The target was thioredoxin from Methanotrichaceae.

Target sequence: MRSQDERAAFPEVVLTEFYTEACGFCREEAMILEELAEVFARKVEFRRIDAQVEGRLAEEQVVFNVPTLILERDGELVERFNGFVAGERLERAIRDALR

Starting nanobody (both chains numbered sequentially): QVQLVESGGGLVQPGGSLRLSCVDSRSTSYGYAMNWYRQAPGKERELVAALSFNGRTKYADSVKGRFTISRDNAKNTVYLQMRDLKPEDTAVYYCNLPLYPGEDLDPWGQGTQVTVSS

All structures and changes in binding described here were computed, and none was checked by measurement.

## Variant 1

The binder received Ser52Gly in CDR2 and Tyr100Phe in CDR3. The starting design had no reliable pose, so neither old residue had assignable contacts. The variant scored above the start and became the incumbent. Gly52 grazed target Phe64, while Phe100 packed against target Phe25 and Phe84. Dropping the hydroxyl may have suited that aromatic patch, but neither edit could be credited separately.

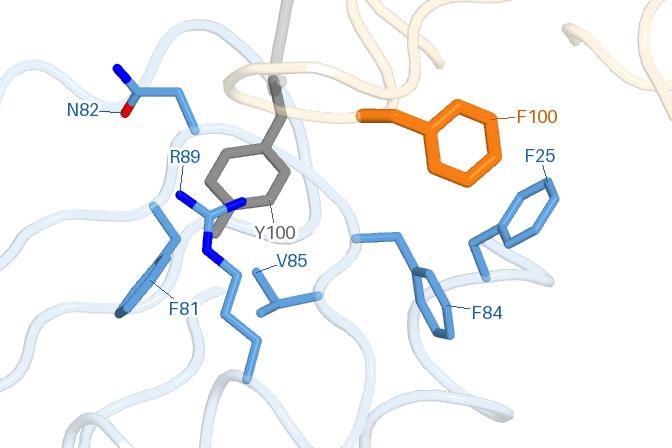
Tyr100Phe is shown near target Phe25 and Phe84, with the old side chain gray, the new one orange and target residues blue. Here and below, any dashes link polar atoms that lie close in one sampled model; the text counts only contacts that most of the models share.

## Variant 2

Arg56Gly removed a CDR2 side chain that lay against target Glu59 and formed a salt bridge with it. The edit was predicted to be harmful, and the incumbent stayed. No dependable pose remained, suggesting that the charge pair helped position the binder.

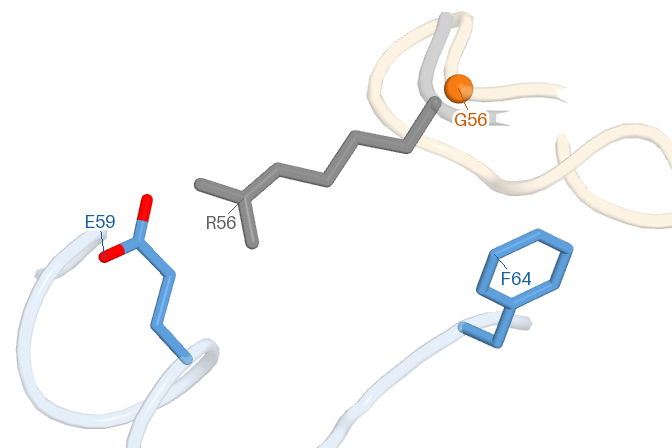
Arg56Gly is shown with target Glu59 and Phe64.

## Variant 3

Gly52Leu enlarged a binder residue that only brushed target Phe64, and Arg56Gln neutralized the partner of target Glu59. The pair was inferior by the score and was dropped. The binder adopted a different pose, with Leu52 just reaching Glu59 and Gln56 making no lasting contact. The lost charge, the added bulk or both could have been responsible.

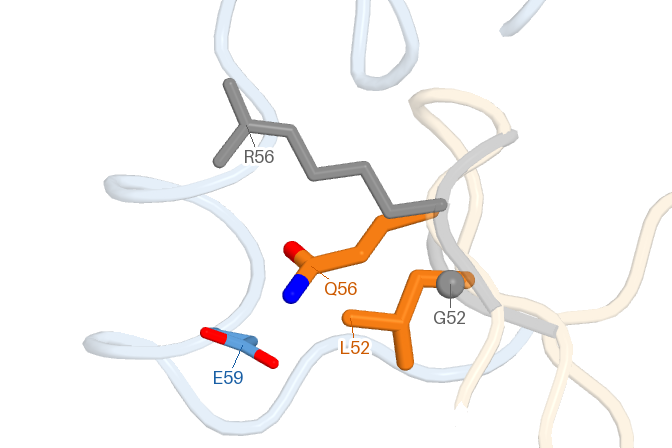
Arg56Gln and Gly52Leu are shown near target Glu59, with the old binder laid onto the new pose.

## Variant 4

Lys58Gly in CDR2 came with Leu99Glu in CDR3. Lys58 had rested on target Phe64, while Leu99 packed against target Phe25 and shared a backbone hydrogen bond with target Phe84. This variant scored far below the incumbent and could not be placed with confidence. Stripping cover from one aromatic ring and putting a carboxylate beside another were both plausible costs.

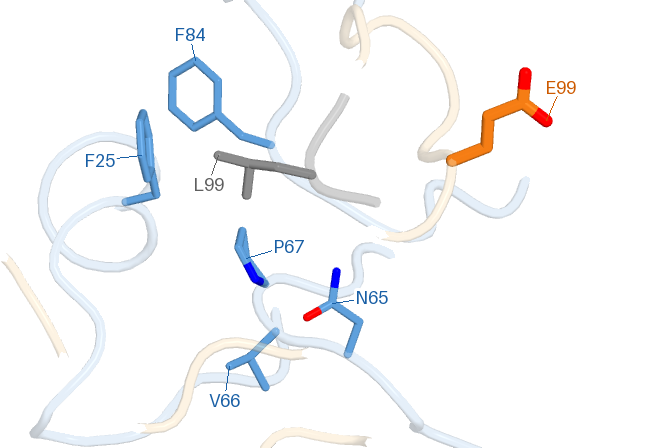
Leu99Glu is shown near target Phe25 and Phe84, with the variant laid onto the earlier design's pose.

## Variant 5

Leu51Ile moved the branch point of a CDR2 side chain whose residue only skimmed target Phe64. The edit was predicted to be helpful and was carried forward. Ile51 touched Phe64 just as lightly, so the contacts did not explain the gain. A beta-branched residue may have steadied the binder's strand leading into the loop.

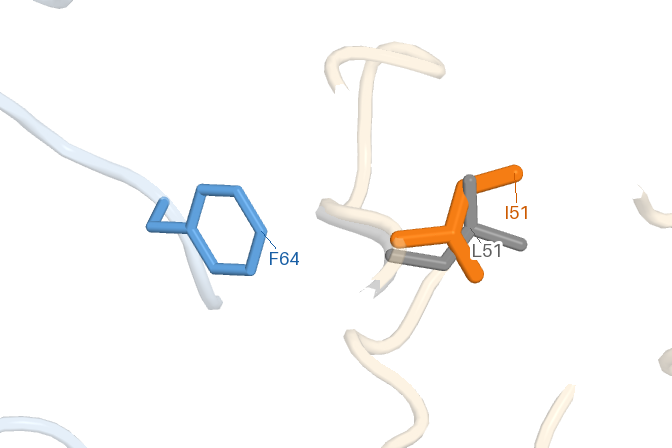
Leu51Ile is shown beside target Phe64.

## Variant 6

Phe53Asp replaced a CDR2 ring nestled among target Thr20, Ala51, Val63, Phe64, Asn65 and Val66. Residue 53 also made a main-chain hydrogen bond with Phe64. The variant was far inferior by the score and was discarded. It had no credible pose, probably because a small, charged side chain could neither fill this largely nonpolar pocket nor shed its water cheaply.

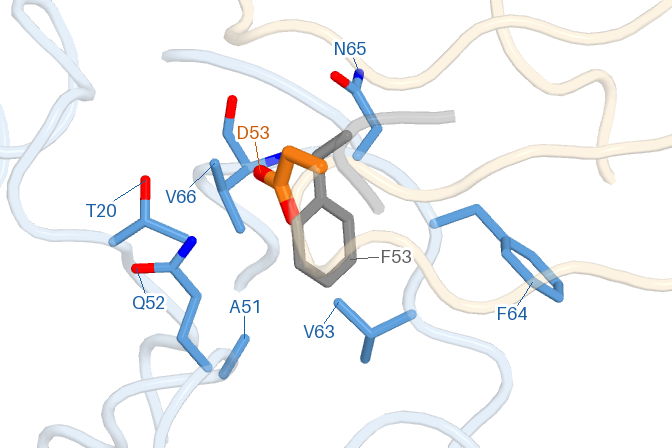
Phe53Asp is shown among target Thr20, Ala51 and Val63 through Val66.

## Variant 7

Gly31Leu added a side chain in CDR1, and Ile51Leu restored the original CDR2 residue. Gly31 had lightly touched target Val66, as Ile51 had target Phe64. Together the edits were predicted to be very harmful, and the binder lost its defined pose. Leu51 had already scored below isoleucine but had supported a pose, so Leu31 probably contributed, for reasons these faint contacts did not reveal.

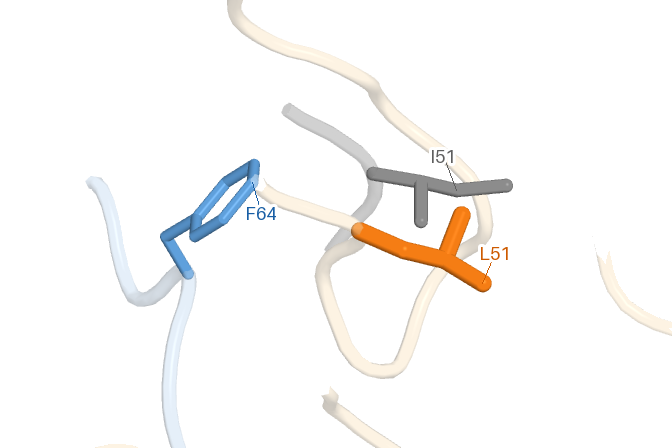
Ile51Leu is shown beside target Phe64.

## Variant 8

Ala33Val enlarged a CDR1 residue that sat against target Phe64 and Asn65, with its backbone hydrogen-bonded to Asn65. The variant scored far below the incumbent, which was kept. No trustworthy pose emerged. Two extra methyl groups so near the backbone likely crowded the target loop.

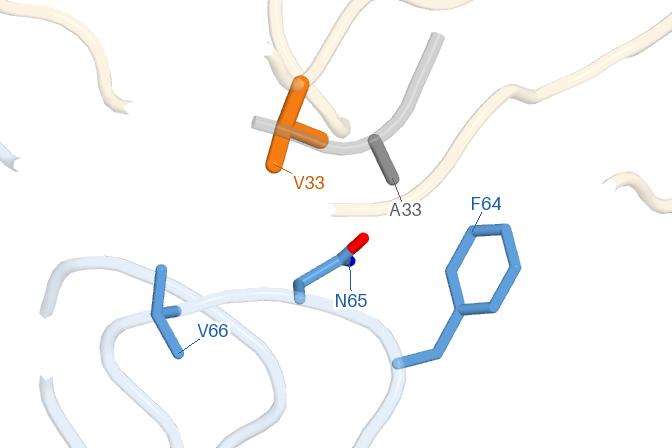
Ala33Val is shown with target Phe64, Asn65 and Val66.

## Variant 9

Ala33Met put a longer, unbranched side chain at the same binder position against target Phe64 and Asn65. This edit was predicted to be strongly harmful and was not retained. Again the pose was unresolved. Since flexibility did not help, the site appeared to have little room beyond alanine's methyl group.

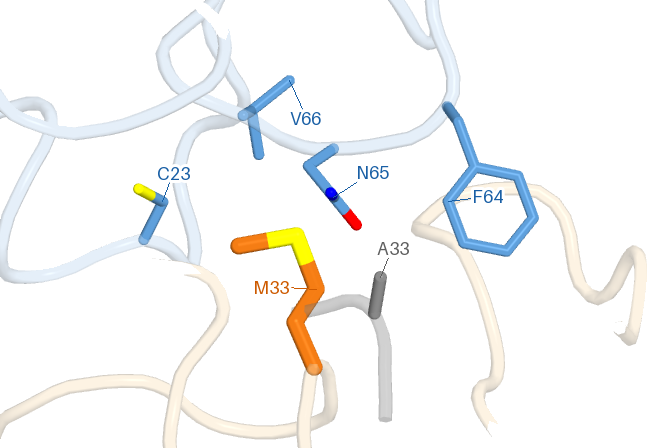
Ala33Met is shown with target Cys23, Phe64, Asn65 and Val66.

## Variant 10

Tyr32Asn and Phe100Leu each removed a binder ring. Tyr32 in CDR1 had packed against target Cys23, Phe25 and Val66 and hydrogen-bonded to the backbone of target Gly24 and Phe25. Phe100 had lain against target Phe25 and Phe84. The pair was inferior by the score and was set aside.

The pose shifted. Asn32 packed on Val66 and bonded to its backbone, while Leu100 moved to target Phe81, Asn82, Gly83 and Val85. Binder Phe53 lost its packing with target Asn65 and Val66, and binder Pro98 lost its hydrogen bond to Asn65. Neither new residue reached Phe25, suggesting that the rings around it had helped hold the binder in register.

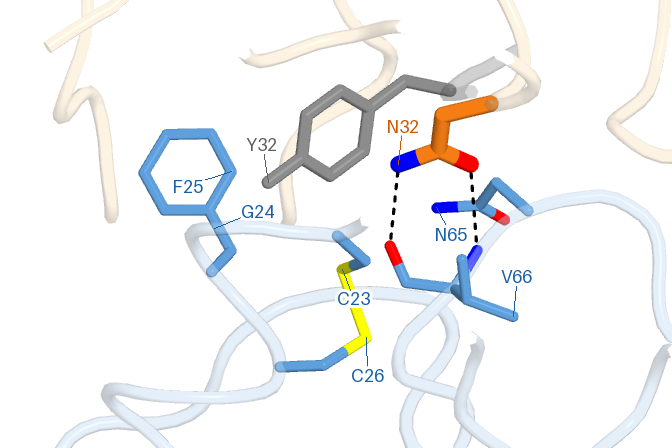
Tyr32Asn is shown with target Cys23, Gly24, Phe25 and Val66.

## Variant 11

Gly31Tyr in CDR1 was combined with Pro98Thr in CDR3. Gly31 had made marginal contact with target Val66, and the backbone of Pro98 had accepted a hydrogen bond from target Asn65. The variant scored far below the incumbent and had no convincing pose. Threonine retains a backbone carbonyl, but losing proline's rigidity may have misplaced it. Tyr31 could also have contributed.

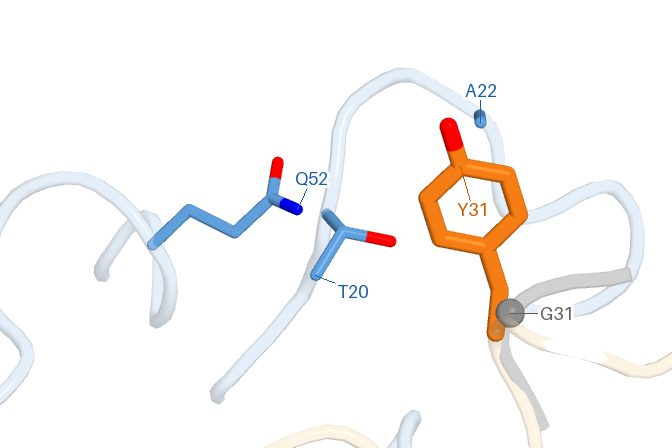
Gly31Tyr is shown near target Thr20, Ala22 and Gln52.

## Variant 12

Ala50Ser added a hydroxyl to a CDR2 residue packed against target Phe64. The edit was predicted to be harmless, scoring about level with the incumbent, which stayed. Ser50 kept the same contact, presumably because it was nearly as small as alanine.

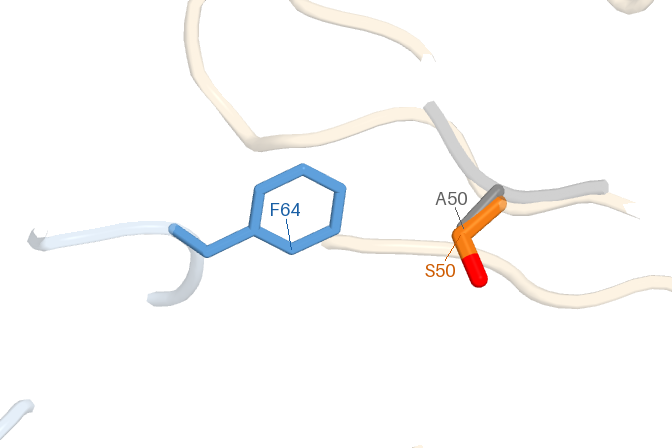
Ala50Ser is shown beside target Phe64.

## Variant 13

Phe100Leu was made alone, replacing the binder ring that met target Phe25 and Phe84. The variant was far inferior by the score and was rejected. With no reliable pose left, hydrophobicity alone seemed insufficient here, and leucine probably lacked the broad, flat surface these rings needed. The same edit had cost less alongside Asn32, perhaps because that variant found a shifted pose.

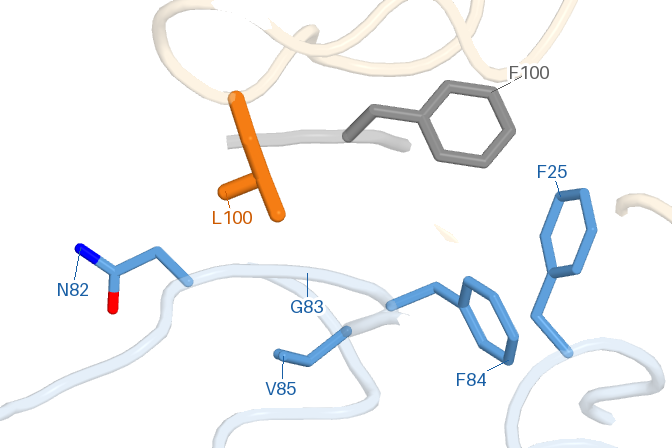
Phe100Leu is shown near target Phe25 and Phe84.

## Variant 14

Tyr32Trp enlarged the binder ring that touched target Cys23, Phe25 and Val66 and bonded to the Gly24 and Phe25 backbone. Pro101Gly removed a CDR3 ring lying along target Phe81, Asn82 and Gly83. The combination was predicted to be very harmful and was not kept. Trp32 retained only the Phe25 packing, and Gly101 traded proline's packing for a backbone hydrogen bond with target Phe84. That bond apparently could not offset the missing tyrosine hydroxyl and a looser CDR3, though the two costs were not separated.

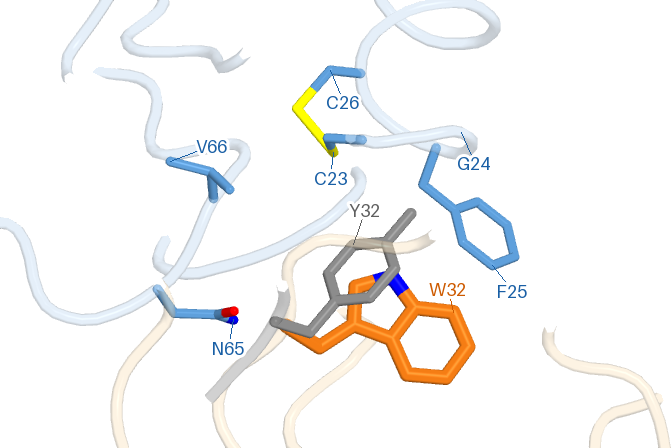
Tyr32Trp is shown with target Cys23, Gly24, Phe25 and Val66.

## Variant 15

Thr28Ile changed a CDR1 residue that had no persistent contact with the target. The variant scored above the incumbent and replaced it. Ile28 made no persistent contact either, so the interface offered no explanation. An effect on the shape of CDR1 was possible.

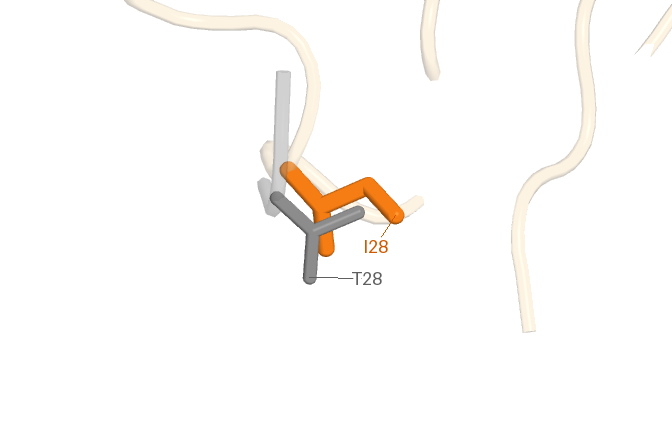
Thr28Ile is shown with no target residue close enough to be drawn.

## Variant 16

Gly31Phe and Gly52Ser gave side chains to binder residues that had grazed target Val66 and Phe64, respectively. The pair was predicted to be harmless but no real improvement, and the incumbent stood. Phe31 packed against target Ala22, Ser52 packed against Phe64, and binder Arg56 gained a hydrogen bond to the backbone of target Val63. The new contacts may have been offset by lost glycine flexibility. Position 31 could evidently hold a large residue in this setting, so size alone did not explain the Leu31 and Tyr31 variants.

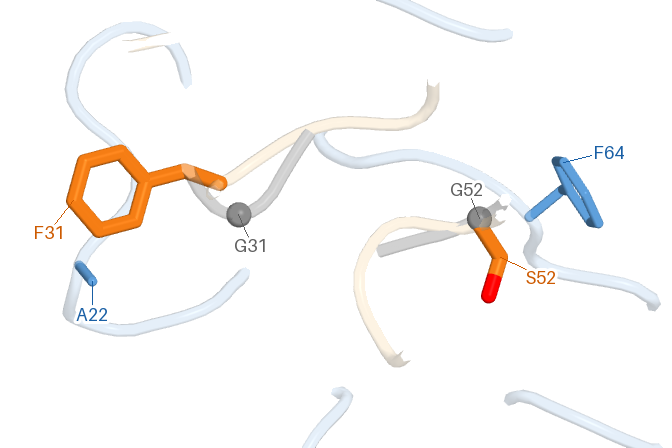
Gly31Phe and Gly52Ser are shown with target Ala22 and Phe64.

## Variant 17

Ala50Tyr and Ile51Trp placed adjacent aromatics in CDR2, where Ala50 had packed against target Phe64 and Ile51 had only brushed it. The variant scored far below the incumbent and yielded no dependable pose. Tyr50 may have collided with Phe64, or Trp51 may have disturbed the binder's own packing.

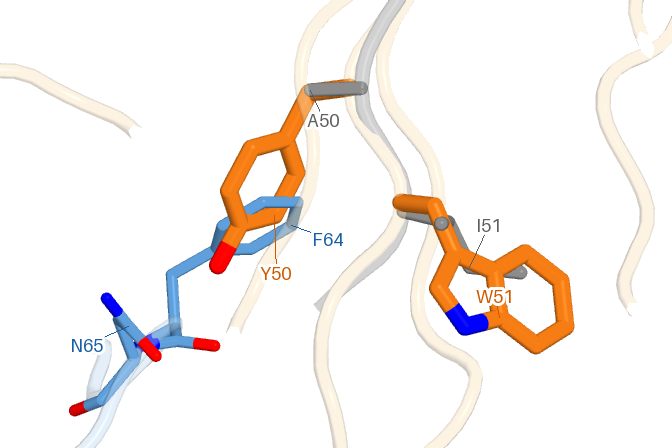
Ala50Tyr and Ile51Trp are shown near target Phe64 and Asn65, with the variant laid onto the earlier design's pose.

## The final design

The best design was variant 15, carrying Thr28Ile, Leu51Ile, Ser52Gly and Tyr100Phe. It scored far above the start, and its interface was predicted with moderate confidence.

Final sequence: QVQLVESGGGLVQPGGSLRLSCVDSRSISYGYAMNWYRQAPGKERELVAAIGFNGRTKYADSVKGRFTISRDNAKNTVYLQMRDLKPEDTAVYYCNLPLFPGEDLDPWGQGTQVTVSS

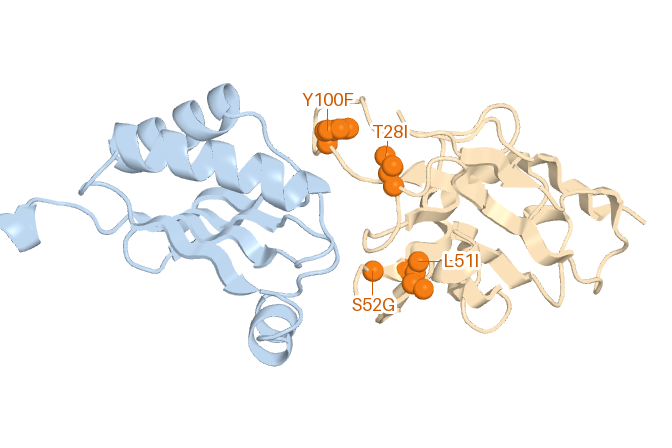
The final complex is shown with the target pale blue, the binder pale orange and side chains that differ from the start as orange spheres.

## What the predictions favored

Around the target's Val63 to Val66 loop, the predictions favored a large nonpolar ring at binder position 53 and alanine at 33, both also making backbone hydrogen bonds. Target Phe64 was met by Lys58 and a small residue at 50, either alanine or serine.

Around target Phe25, the preferred binder residues were Tyr32, which combined packing with hydrogen bonds to the target backbone, Leu99, and Phe100, which also reached target Phe84. Binder Pro98 bonded to target Asn65, and Pro101 lay along target Phe81 to Gly83 and bonded to target Arg89. Support for Tyr32, Lys58, Leu99 and the prolines came only from modelled contacts and paired edits.

Salt bridges joined binder Arg56 to target Glu59 and binder Glu103 to target Arg89, although only the first was tested. Isoleucine was favored at binder positions 28 and 51 without adding contacts.

The predictions argued most directly against enlarging Ala33, putting aspartate in place of Phe53, removing the Arg56 side chain or replacing the Phe100 ring with leucine. Paired edits also cautioned against bulk at 50 and 51, a negative charge at 99 and loss of the CDR3 prolines.